Mutating a nanobody against a bacterial cupin domain protein

The target was a cupin domain-containing protein from Gammaproteobacteria, and the sequence used may be just one domain of it. The site lay mostly on beta strands rich in aromatic residues, and the binder was a 122-residue nanobody (VHH).

Target sequence: MTVIIKRQATPEEQQASQHWALWESGETDRFAYQYDQDVQFVVQSGEAVIHSPGNPPVAIAAGNHVTIRKGVDGLWAIRTPVVNRYQYL

Starting nanobody: QLQLVESGGGLVQPGGSLRLSCAASGFTFSDYMMAWVRQPHGKGLEYIATINRDGSYAWYSDSVKGRFTISRDNAKNTLYLQMNSLKPEDTAMYYCAKTPLYSEGGPGDFYKGQGTQVTVSS

All structures and binding outcomes here were computed predictions, with nothing measured at the bench. Numbering runs sequentially along each chain and follows no antibody scheme.

In the starting model, binder residues 99 to 107 lay along target A32 to D36 and reached across to target W23. Binder M33, R53, Y57 and W59 covered a neighbouring patch around target P53, D73 and L75. Each step mutated the parent sequence, meaning the best design up to that point.

1. Once W59E was made, the binder was predicted to grip the target about as tightly as the parent sequence did. The tryptophan had rested against target R30 and L75. Glutamate kept only L75 and formed no salt bridge with R30, despite its complementary charge. The mutation was not kept.

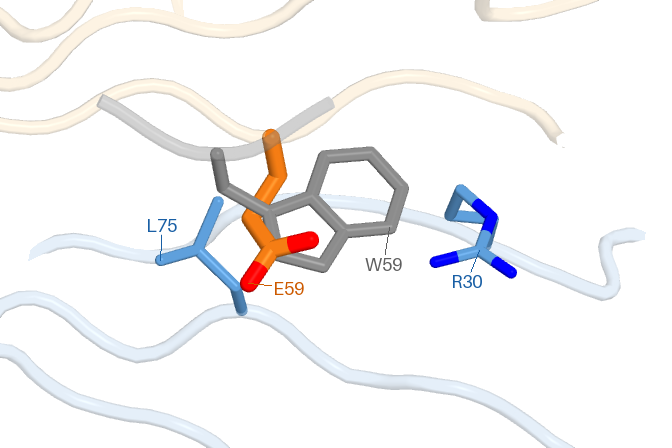
W59E beside target R30 and L75, with the old side chain in gray, the new one in orange and target residues in blue. The close-ups each come from a single predicted structure, whose polar contacts are dashed; only those that persist from model to model count as bonds in the text.

2. This step made the mutation G106M, and the predicted outcome for binding was essentially no change. The glycine's backbone hydrogen bond to target Y33 gave way to methionine packing against target W23, possibly an even trade. The parent sequence stayed as it was.

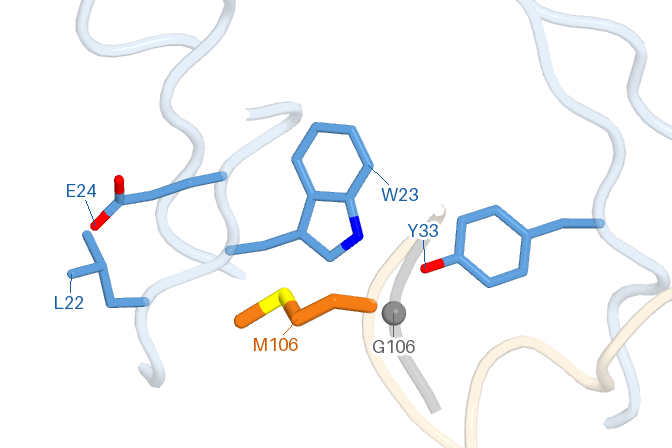
G106M with target L22, W23, E24 and Y33.

3. Per the model, P107Y probably left recognition of the target intact. Proline had nestled against target W23, S25 and F31, whereas tyrosine made a backbone hydrogen bond to target Y33. Its larger ring found no steady packing, and it was not carried forward.

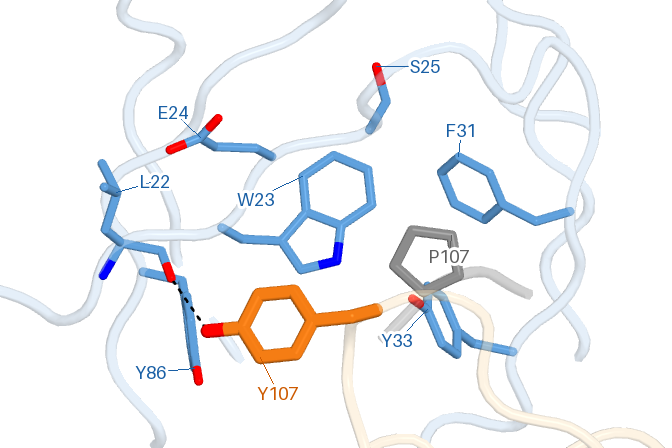
P107Y among target W23, S25, F31, Y33 and Y86.

4. When M33T and Y57K were introduced together, binding was predicted to weaken. Binder M33 had touched target Q34, D73 and L75, with a backbone hydrogen bond to Q34, and binder Y57 had leaned on target P53. The mutant could not be placed reliably, so its contacts were unknown and the blame could not be divided. Both mutations were dropped.

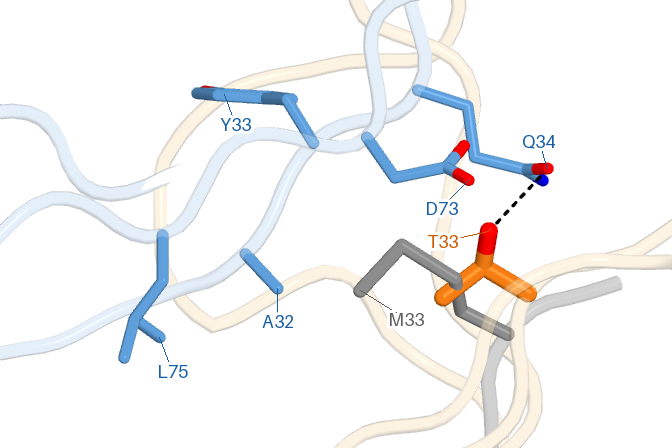
M33T with target A32, Y33, Q34, D73 and L75.

5. Introduced into the parent sequence, P107A produced no net change in modelled binding. Alanine still reached target W23 but gave up S25 and F31, suggesting that those contacts of the proline contributed little. The parent sequence was retained.

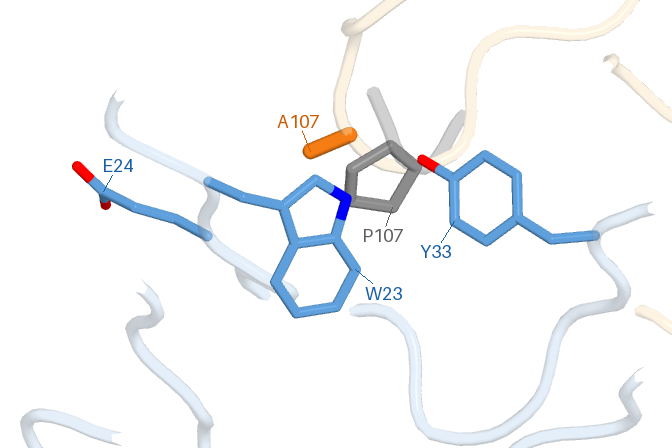
P107A near target W23, E24 and Y33, with the old binder laid onto the new pose.

6. The pair P100L and P107M was computed as likely neutral for binding, relative to the parent sequence. Leucine lost the proline's packing on target Y33 and its main-chain hydrogen bond with Q34. Methionine at 107 lost target S25 but spread across W23, F31, Y33, Y35 and W76. A gain there may have offset a loss at 100, though neither mutation was tested alone. Neither was kept.

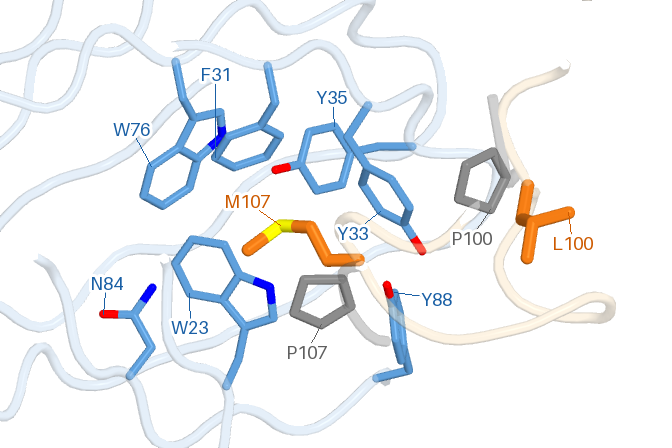
P100L and P107M with target W23, F31, Y33, Y35 and W76, the old binder superposed on the new pose.

7. Once M33N was made, the binder was expected to hold the target more loosely than the parent sequence did. No dependable pose emerged to compare with the methionine's contacts on target Q34, D73 and L75. This step isolated position 33, and a plausible reading was that a short polar side chain could not replace a long, flexible, nonpolar one. Methionine stayed.

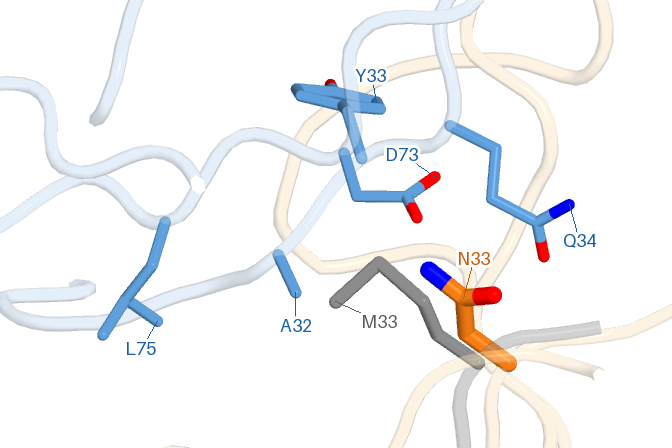
M33N near target Q34, D73 and L75.

8. The binder next received M33H and Y102I, and the predicted outcome was a decline. Binder Y102 had sat among target Y33, Y35, V39, Y86 and Y88, while M33 had lain against target Q34, D73 and L75. The mutant's placement was too uncertain to read new contacts. Either mutation could have been responsible, and both were discarded.

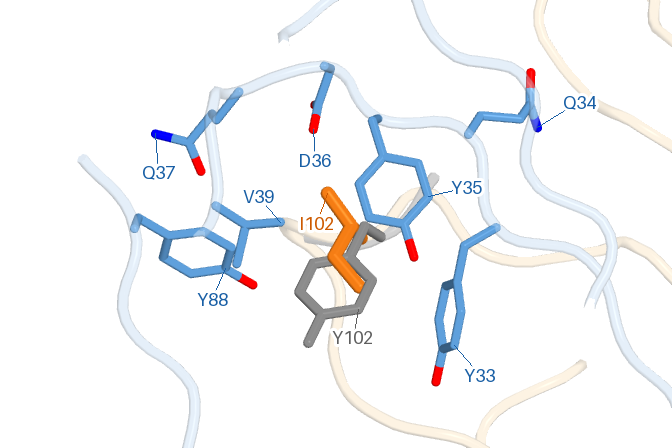
Y102I with target Y33, Y35, V39 and Y88.

9. Per the model, Y102F probably enhanced recognition of the target by a large margin. Phenylalanine kept the main-chain hydrogen bond with target Q34 and the contacts with Y33, Y35, Y86 and Y88, while exchanging V39 for W23. Removing the hydroxyl may have let the ring settle into this aromatic pocket without burying a polar group. Elsewhere, binder W59 gained target H51, and binder R53 lost its hydrogen bond to target G71. This design became the parent sequence.

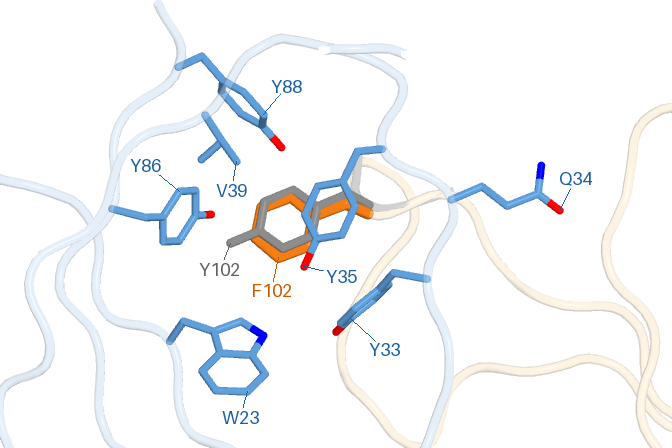
Y102F among target W23, Y33, Y35, V39, Y86 and Y88.

10. When N52L and T99V were introduced, binding was predicted to improve. Leucine kept the asparagine's contact with target P53 and extended to D73. Valine, shaped like threonine but nonpolar, stayed on target A32 and Y33 and let go of Q34. Binder Y57 also gained target L75, and binder W59 gained target W76. Better nonpolar packing was a reasonable explanation, though neither mutation could be credited alone. Both joined Y102F in the parent sequence.

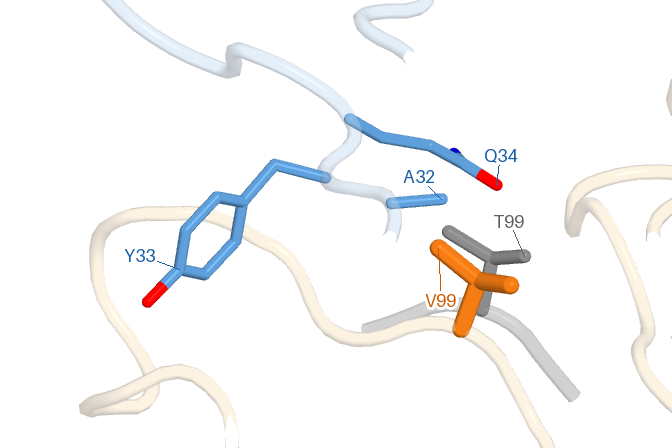
T99V beside target A32, Y33 and Q34.

11. Introduced into the new parent sequence, G105N and G106M produced a loss in predicted binding. Asparagine hydrogen-bonded to target Y33, as the backbone of G105 had, but methionine found no steady partner where G106 had grazed that residue. Binder P107 also slipped off target T28 and F31. Since G106M had been neutral in step 2, albeit in an earlier parent, the loop may have needed glycine's flexibility at 105. The pair was rejected.

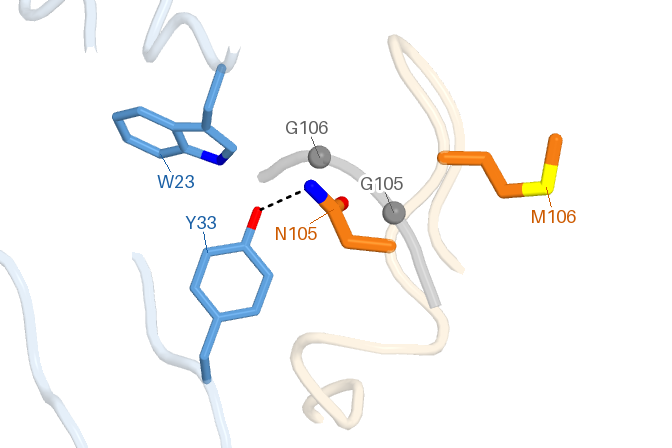
G105N and G106M with target W23 and Y33.

12. Together, Y32Q and P100I were predicted to be strongly detrimental relative to the parent sequence. Isoleucine only brushed target Y33 and Q34, losing the proline's packing and main-chain hydrogen bond, as leucine had in step 6. Binder position 32 hardly met target Q34 before or after, so the contacts did not reveal its share of the loss. Neither mutation was kept.

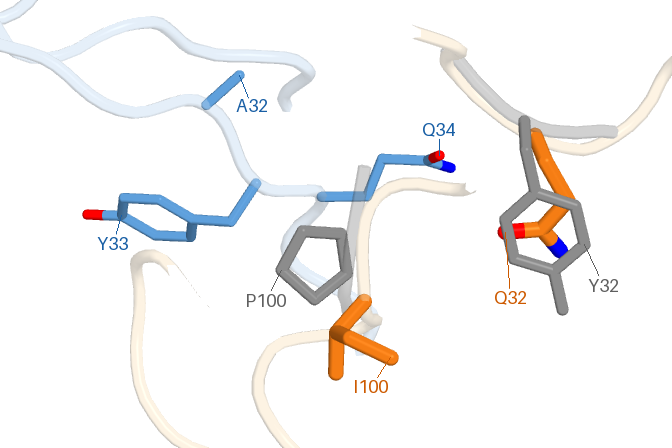
Y32Q and P100I near target A32, Y33 and Q34.

13. Once Y32A and T50L were made, the modelled binder gripped far more loosely than the parent sequence. Leucine pressed against target A32 and L75, which threonine had only skimmed, but binder W59 lost target H51, W76 and A77. The added bulk may have displaced that tryptophan. Binder position 32 stayed at the fringe of target Q34, although its tyrosine might have supported the nanobody's own loops. Both mutations were dropped.

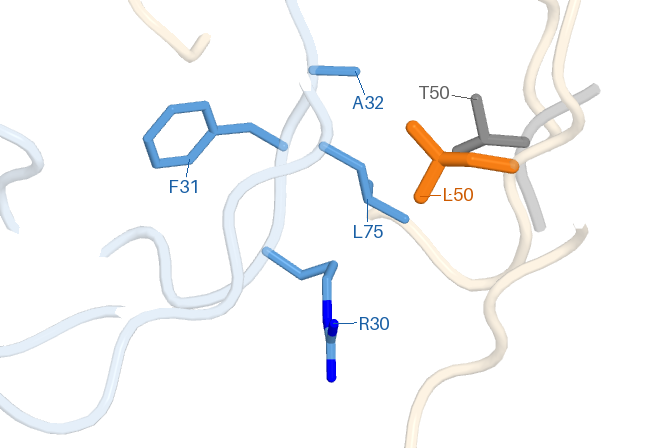
T50L with target R30, F31, A32 and L75.

14. This step combined L101G and G106S, and the computed outcome for binding was a decline. Leucine had rested on target D36, whereas glycine made only glancing contact there. Serine at 106 grazed target Y33 much as glycine had, and binder P107 shifted from target S25 to Y33. Lost packing or altered loop flexibility could have explained the result. The parent sequence was unchanged.

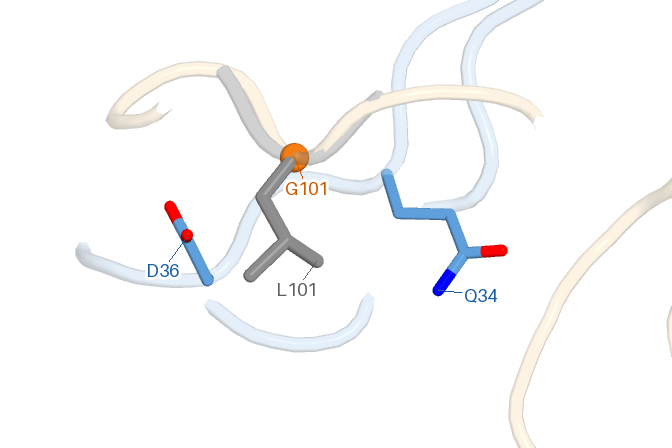
L101G beside target Q34 and D36.

15. Per the model, R53K with F102I probably impaired recognition severely. Lysine preserved the salt bridge to target D73. Isoleucine kept the main-chain bond to target Q34 and contacts with Y33, Y35 and Y88, but no longer reached W23 or Y86. An underfilled aromatic pocket seemed the likelier cause, although lysine was not tested separately and binder W59 also lost target R30 and W76. The pair was discarded.

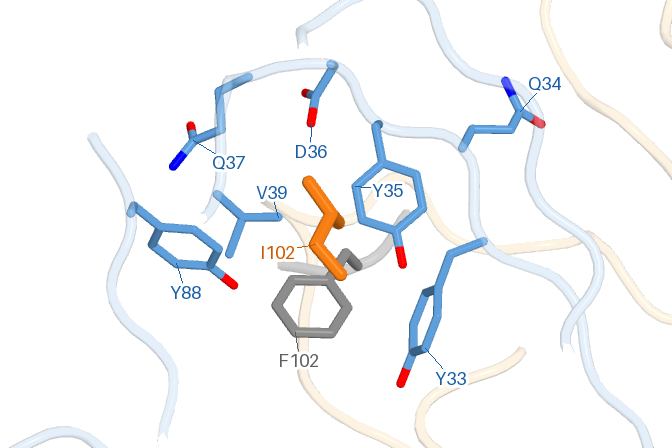
F102I with target Y33, Q34, Y35 and Y88.

16. When Y57F was introduced, binding was expected to weaken. Tyrosine had lain against target P53 and L75, but phenylalanine made no lasting contact. Binder W59 moved onto target P53 and away from R30, W76 and A77. The hydroxyl may have helped position both rings, even though no hydrogen bond from it to the target was seen. Tyrosine stayed.

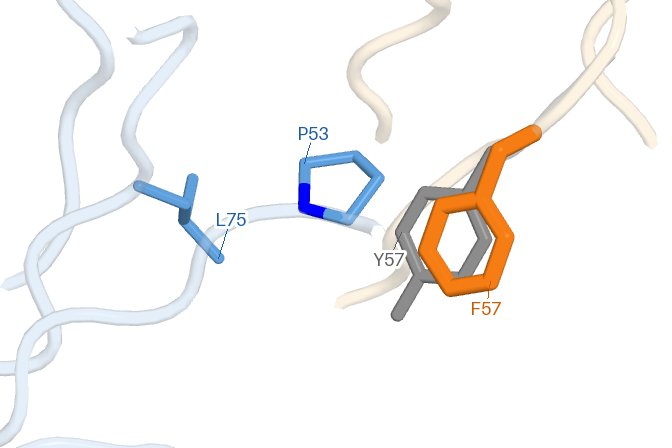
Y57F beside target P53 and L75.

17. Introduced into the parent sequence, P100K produced a loss in computed binding. Lysine retained both the packing on target Y33 and the main-chain hydrogen bond with Q34, so the local contacts did not explain it. Proline's rigid backbone may have held the loop ready for binding. The mutation was not kept.

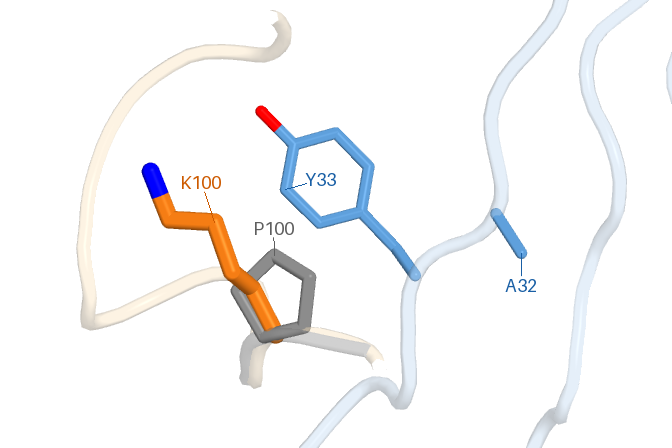
P100K near target A32 and Y33.

18. D31E was predicted to be about neutral for binding, relative to the parent sequence. Both residues made a backbone hydrogen bond to target Q34, which presumably depended little on the length of the acidic side chain. The parent sequence was retained.

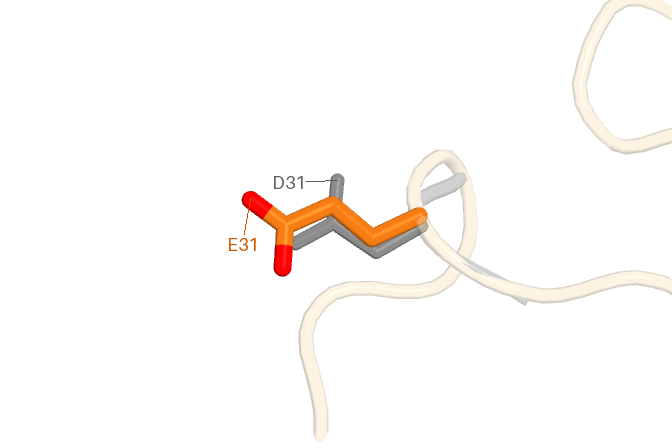
D31E, with no target residue close enough to be drawn.

The best design overall was the one from step 10, carrying N52L, T99V and Y102F. It was predicted to bind far better than the starting nanobody, and its interface was modelled with confidence.

Final nanobody: QLQLVESGGGLVQPGGSLRLSCAASGFTFSDYMMAWVRQPHGKGLEYIATILRDGSYAWYSDSVKGRFTISRDNAKNTLYLQMNSLKPEDTAMYYCAKVPLFSEGGPGDFYKGQGTQVTVSS

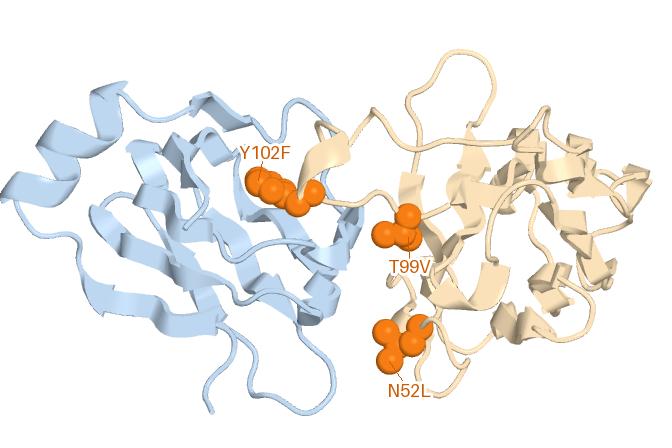
The whole final complex, with the target in pale blue, the binder in pale orange and side chains that differ from the start as orange spheres.

For this target, the predictions most clearly favored phenylalanine at binder position 102, seated among target W23, Y33, Y35, Y86 and Y88. The loop around it paired with the backbone of target Q34 through binder P100 and F102. It did best with proline at 100, leucine at 101 and glycine at 105, although the evidence for the last two came from double mutants. Nonpolar leucine at 52 and valine at 99 were favored as a pair.

On the neighbouring patch, the predictions favored methionine at binder position 33 and tyrosine at 57. A positive side chain at binder 53 met target D73, and binder W59 spanned target R30, H51, L75, W76 and A77. Binder positions 31, 59, 106 and 107 tolerated the single mutations tried, though the last three were tested singly only in the starting design.

The models argued against polar replacements at binder 33, lysine at 100, and tyrosine or isoleucine in place of F102. With less certainty, they also disfavored replacing binder Y32 or adding bulk at 50. Tyrosine hydroxyls had to be judged site by site, since predicted binding favored removing the one at 102 and keeping the one at 57.